# Mutating a nanobody against a halobacterial output domain

The site on this halobacterial output domain-containing protein from an unclassified Haladaptatus mixes acidic side chains with hydrophobic ones across helices, loops and strands. A binder must accommodate the carboxylates while covering the nonpolar surface between them.

Target sequence: MSQDSDGHGPILNEANHGDGRISETVIDAITEVVEDSSTEIEPLYESIDPDALEDLFDRRPGKDVPTRVEFRHEEFSIAVEENGRVVIYDAR

Starting nanobody (VHH): EVQLQESGGGLVQAGGSLRLSCAASGSTSSIRSMGWYRQAPGKQREVVAVIPRGGNGLYVDSVKGRFTISRDNAKNTVYLQMNSLKPEDTAVYYCNVRFRDTRGAQEWGKGTLVTVSS

Backbone model:
Amino acid sequence: MSQDSDGHGPILNEANHGDGRISETVIDAITEVVEDSSTEIEPLYESIDPDALEDLFDRRPGKDVPTRVEFRHEEFSIAVEENGRVVIYDAR
Amino acid sequence: EVQLQESGGGLVQAGGSLRLSCAASGSTSSIRSMGWYRQAPGKQREVVAVIPRGGNGLYVDSVKGRFTISRDNAKNTVYLQMNSLKPEDTAVYYCNVRFRDTRGAQEWGKGTLVTVSS
Repeated sequence: MSQDSDGHGPILNEANHGDGRISETVIDAITEVVEDSSTEIEPLYESIDPDALEDLFDRRPGKDVPTRVEFRHEEFSIAVEENGRVVIYDAR
Repeated sequence: EVQLQESGGGLVQAGGSLRLSCAASGSTSSIRSMGWYRQAPGKQREVVAVIPRGGNGLYVDSVKGRFTISRDNAKNTVYLQMNSLKPEDTAVYYCNVRFRDTRGAQEWGKGTLVTVSS
């Protein structure tokens, strides 16, 4: 697999979590990538706590929200951005 | 029951470094993630960094490149190495753990004060 200039593999999917829960958007995006696979995906909480992820992106006034965080889940690298964008990269 | 004991806070000059530690004891087998939060005077408590059981630390932008979170799963201890400290980092720093329980169970330390003088 080729990698882009940021050291990631190709983008496999992307979505926007809008006003919804980030973890649900991440799970849905991964599920779309592996929909026809016989391989089961480990629960997301094995890689990151869903509530901690929500705390990172808490938009209440005065909160320091990261522009972007990345974490690994199995063979994927997942990015979550300040603007609500969720990106699933191939990280093999 | 999990108990958290923080250490490492103190007074430091701007540009200096401190290392915070937080040891978890008790029923620790269900700890999923560990983290550091802080509360500056007149502000709400905010996340600084979190670290999952088997991954890299995640940070808010204001501390990226200056702070490093790490954990020793065998000791159930989380660390925060704070370099290039700024007066804006002055706060009470709280250790946080979250459990495998899907009801959002978590525990907080009592906090350790970090004061960064200009």

All structures and binding changes here come from computation, not laboratory measurement. Numbering is sequential along each chain, not by an antibody scheme. Each design is made from and compared with the reference, the best design so far. Mutations are always in the binder.

## 1. Arg98Leu

Versus the starting reference, Arg98Leu is predicted to bind far worse. In CDR3, Arg98 forms a salt bridge with target Asp55 and lies against Asp49 and Asp51. The mutant cannot be placed reliably, but short, nonpolar leucine probably leaves Asp55 short of a partner.

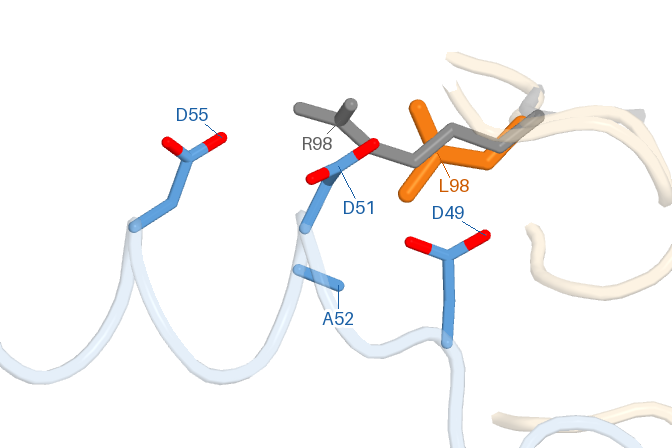
Arg98Leu laid onto the reference pose near target Asp49, Asp51 and Asp55, with the old side chain gray, the new one orange and target residues blue. Here and below, any dashes link polar atoms that lie close in one sampled model; some don't hold up in repeat predictions, and the text doesn't count them.

## 2. Ser33Lys

Once Ser33Lys is introduced, the nanobody becomes a much weaker predicted binder. Ser33, in CDR1, rests against target Asp49. Lysine offers a complementary charge, yet no dependable complex emerges, perhaps because it needs too much room.

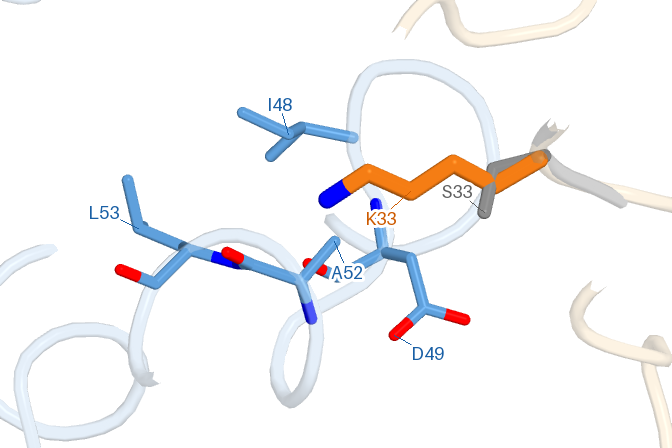
Ser33Lys laid onto the reference pose near target Ile48 and Asp49.

## 3. Val50Phe

For Val50Phe, predicted binding holds steady, and the mutation is not kept. In CDR2, valine touches target Ala52, whereas phenylalanine also reaches Ile48, Leu53 and Leu56. Binder Arg98 gains contact with target Ala52 too. The contacts do not explain why this wider coverage brings no benefit.

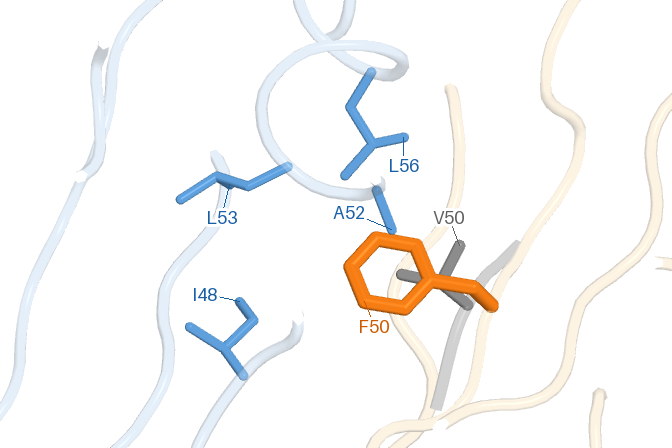
Val50Phe with target Ile48, Ala52, Leu53 and Leu56.

## 4. Arg98His

Arg98His loosens the binder's predicted hold, and its placement becomes uncertain. Histidine can hydrogen-bond but may be too short to replace arginine's link to target Asp55.

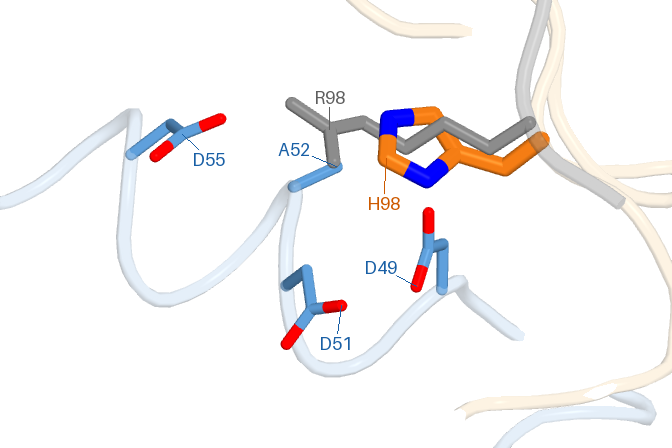
Arg98His with target Asp49, Asp51 and Asp55.

## 5. Ser33His

Versus the reference, Ser33His is expected to bind worse. No trustworthy pose is available, though the ring plausibly crowds target Asp49 where serine fits.

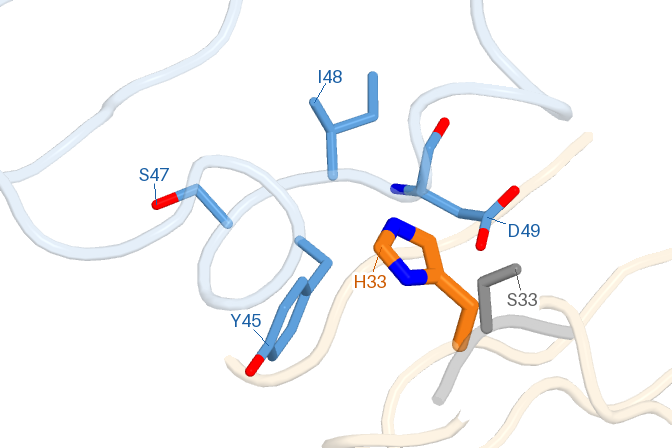
Ser33His with target Tyr45, Ser47, Ile48 and Asp49.

## 6. Val50Met

With Val50Met, the nanobody becomes a tighter predicted binder and the new reference. Methionine keeps the contact with target Ala52 and adds Asp49, while binder Pro52 reaches target Glu46. Binder Asp61 and Lys64 lose hydrogen bonds to the backbones of target Thr67 and Arg68, respectively. A flexible chain may fit this partly polar edge better than short valine or rigid phenylalanine.

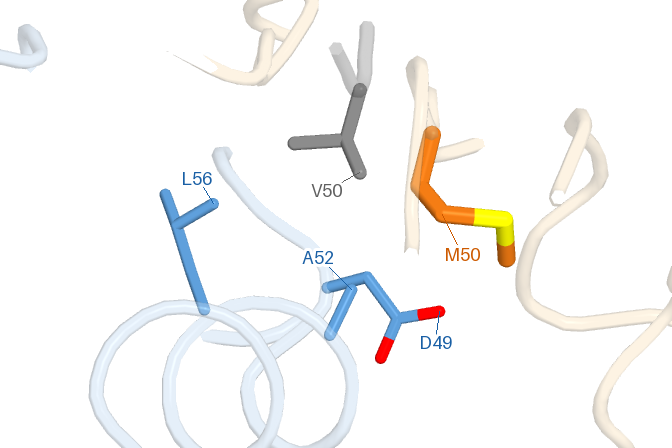
Val50Met with target Asp49, Ala52 and Leu56.

## 7. Pro52Ala

For Pro52Ala, predicted binding improves, and the mutation joins Val50Met in the reference. At this CDR2 position, alanine retains proline's contacts with target Ser47 and Ile48 but gives up Glu46. That glutamate now forms a salt bridge with binder Arg53 and a main-chain hydrogen bond with binder Gly54. Binder Arg32 also reaches target Pro50. Removing the ring probably lets the loop settle against the target.

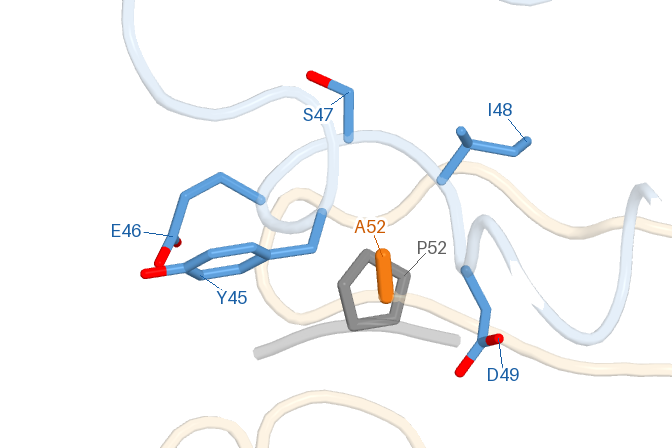
Pro52Ala with target Glu46, Ser47 and Ile48.

## 8. Ser29Phe

Ser29Phe weakens the predicted hold. Neither side chain at this CDR1 position contacts the target consistently, but binder Met50 loses target Asp49 and binder Arg100 loses target Tyr45. The effect seems indirect, and its cause is unclear.

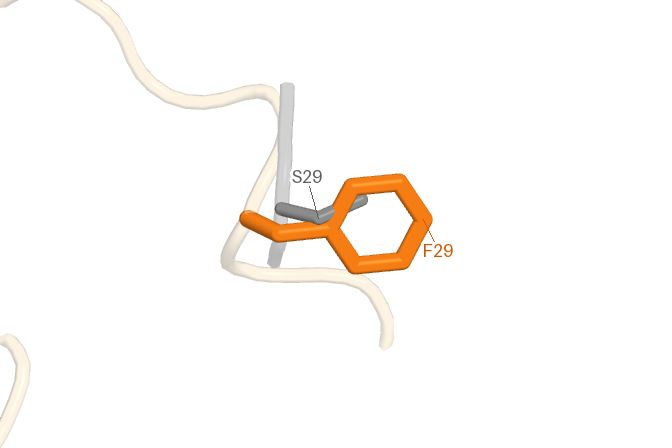
Ser29Phe, with no target residue near enough to draw.

## 9. Ala52Trp

Versus the reference, Ala52Trp is predicted to bind far worse, with no reliable pose. The binder's alanine sits against target Ser47 and Ile48, where a bulky indole probably obstructs the approach of CDR2.

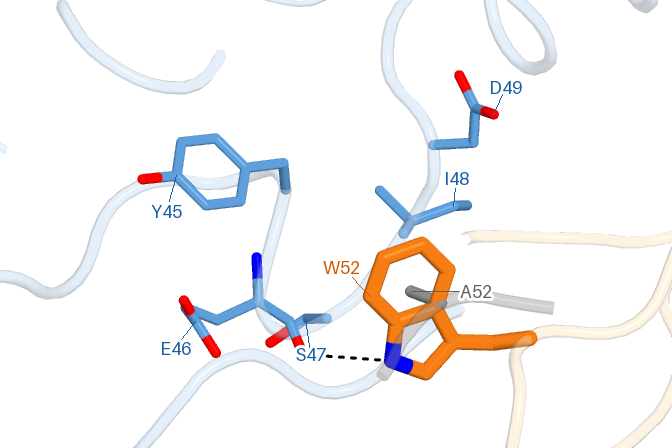
Binder Ala52Trp with target Glu46, Ser47 and Ile48.

## 10. Leu58Thr

Leu58Thr makes the nanobody a much weaker predicted binder. In CDR2, leucine covers target Ile48, Ala52, Leu53 and Leu56; threonine, in a shifted pose, touches Ile48 and Phe71. Binder Tyr37 loses its hydrogen bond to target Asp55, and new contacts, including a salt bridge from binder Lys64 to target Glu70, fail to compensate. A smaller, polar residue appears poorly suited to this hydrophobic patch.

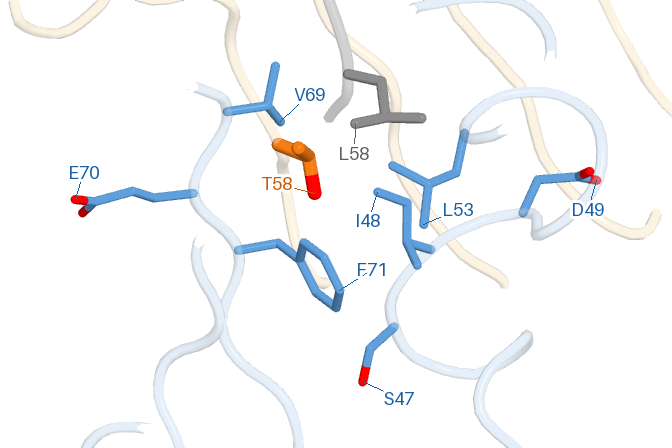
Leu58Thr with target Ile48, Leu53 and Phe71.

## 11. Tyr59Gly

For Tyr59Gly, predicted binding deteriorates sharply, and the complex is poorly defined. This CDR2 tyrosine only grazes target Leu56, so lost contact hardly explains the result. Glycine may instead loosen the strand that carries binder Leu58.

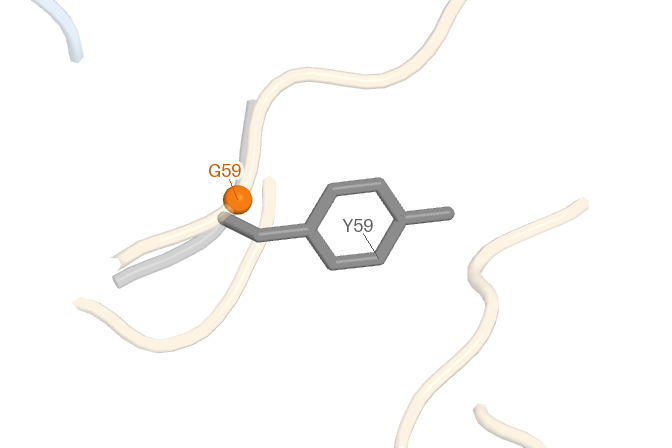
Tyr59Gly laid onto the reference pose, with no target residue near enough to draw.

## 12. Ala52Arg

Ala52Arg greatly loosens the predicted hold and leaves the binder's placement unresolved. Despite the nearby acidic residues, arginine fares like tryptophan, suggesting that space beside target Ser47 and Ile48 matters more than charge.

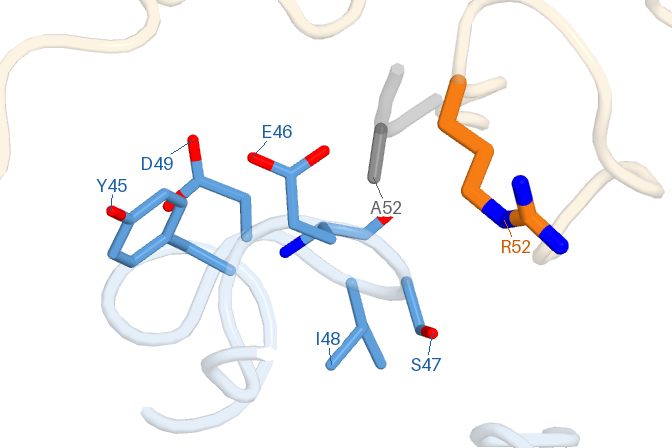
Binder Ala52Arg with target Glu46, Ser47, Ile48 and Asp49.

## 13. Ser33Thr

Versus the reference, Ser33Thr is expected to bind far worse. Serine now hydrogen-bonds to target Asp49. Threonine preserves the hydroxyl yet gives no dependable pose, so even an added methyl group may disturb the local geometry.

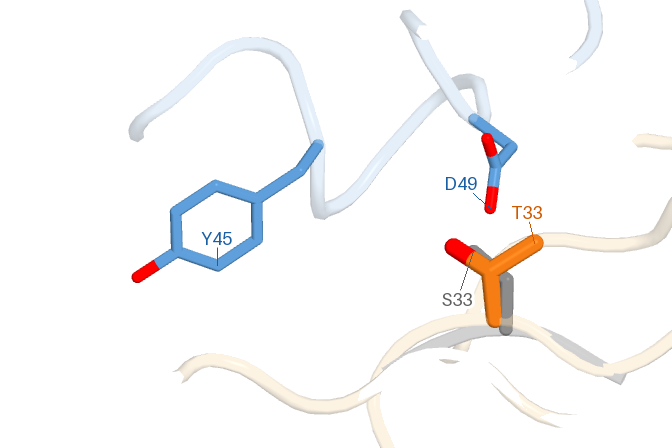
Ser33Thr laid onto the reference pose near target Tyr45 and Asp49.

## 14. Arg98Tyr

Once Arg98Tyr is introduced, the nanobody becomes a tighter predicted binder, and the mutation is carried forward. Arginine's salt bridges, now with target Asp49, Asp51 and Asp55, give way to a hydrogen bond with Asp55 and packing against Asp55 and Ala52.

The pose shifts. Binder Gln44 engages target Gly62 and Lys63, binder Arg32 trades packing against target Tyr45 and Pro50 for Asp49, and binder Tyr37 loses its hydrogen bond to target Asp55. Positive charge is apparently dispensable at position 98. Tyrosine may combine the reach and polar tip that leucine and histidine cannot offer together, although those were tried in an earlier reference.

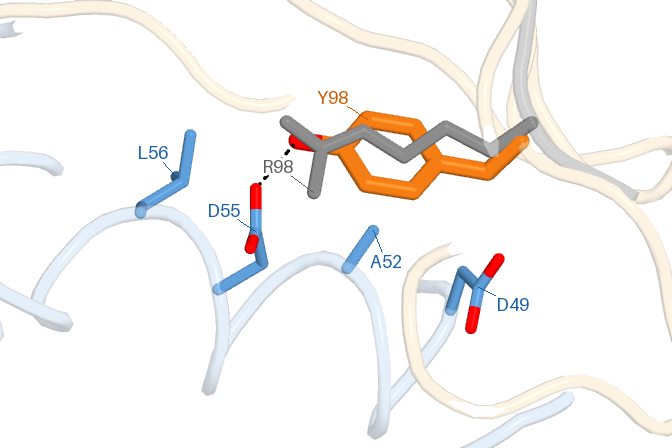
Arg98Tyr with target Asp49, Ala52 and Asp55, the old binder laid onto the new pose.

## 15. Arg32Ala

For Arg32Ala, predicted binding falls steeply, with no credible pose. This CDR1 arginine forms salt bridges with target Asp49 and Asp51. With Arg98 already replaced, alanine probably leaves these carboxylates without a countercharge.

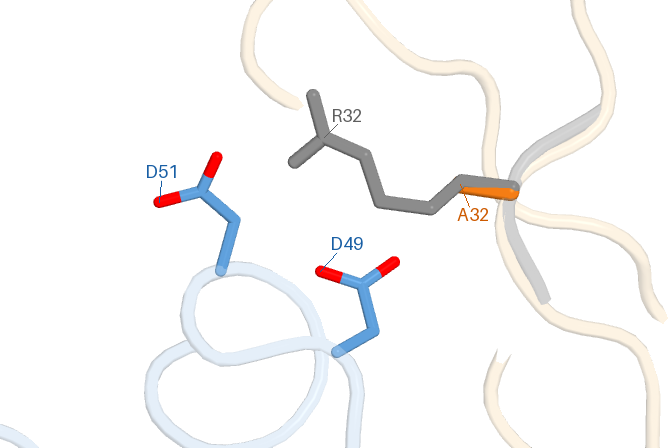
Arg32Ala laid onto the reference pose near target Asp49 and Asp51.

## 16. Tyr59Gln

Tyr59Gln weakens the predicted hold. In the current pose, position 59 forms a main-chain hydrogen bond with target Glu70, which glutamine preserves. Binder Lys64, however, no longer rests against that glutamate, suggesting that the aromatic ring helps organize its neighbors.

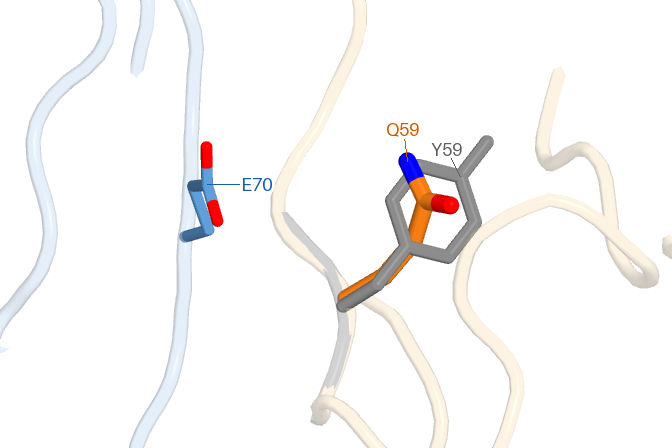
Tyr59Gln with target Glu70.

## 17. Tyr59Ile

Versus the reference, Tyr59Ile is predicted to bind worse. The main-chain bond to target Glu70 again survives, and the contacts do not account for the loss. Hydrophobicity alone seems insufficient to replace tyrosine.

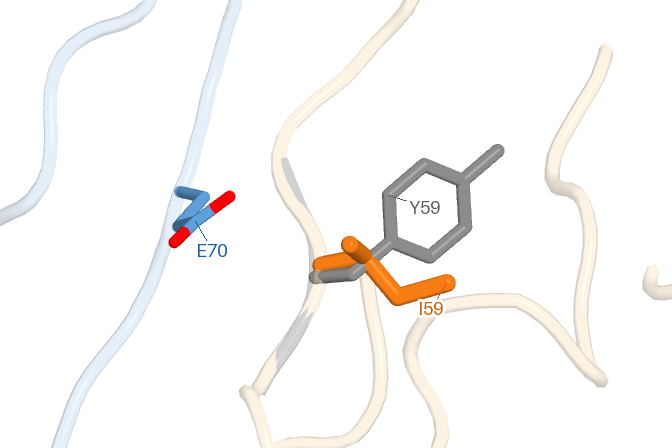
Tyr59Ile with target Glu70.

## The final design and what the target favors

The best design overall is design 14, carrying Val50Met + Pro52Ala + Arg98Tyr. It is predicted to bind far better than the starting nanobody, with a confidently modelled interface.

Final sequence: EVQLQESGGGLVQAGGSLRLSCAASGSTSSIRSMGWYRQAPGKQREVVAMIARGGNGLYVDSVKGRFTISRDNAKNTVYLQMNSLKPEDTAVYYCNVYFRDTRGAQEWGKGTLVTVSS

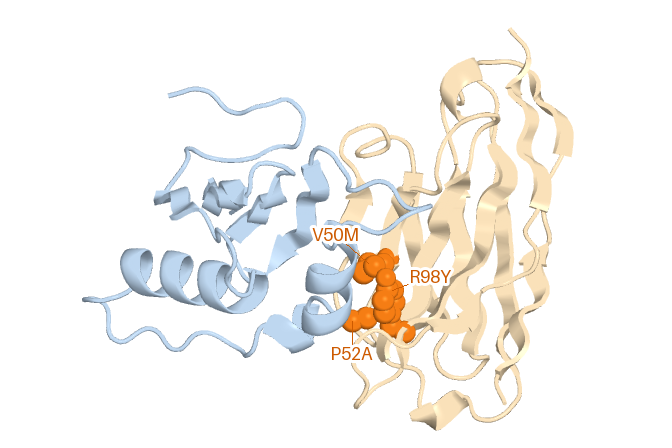
The final complex, with the target pale blue, the binder pale orange and side chains that differ from the start as orange spheres.

At the target's acidic patch, the predictions favor binder Arg32 opposite Asp49 and Asp51, with small, unbranched Ser33 bonding to Asp49. Binder position 98 appears to need a long side chain that can hydrogen-bond to target Asp55, preferably tyrosine. On the hydrophobic patch around target Ile48 and Leu56, they favor flexible Met50, nonpolar Leu58 and compact Ala52 in the binder.

Aromatic Tyr59 is preferred where the binder's backbone meets target Glu70. Binder framework residues Gln44, Arg45, Val47, Asp61 and Lys64 extend the modelled interface, though none was varied.

The predictions argue against enlarging binder positions 33 or 52, even with a complementary charge, and against shortening positions 32, 58 or 98. Replacing Tyr59 or placing phenylalanine at position 29 is also disfavored.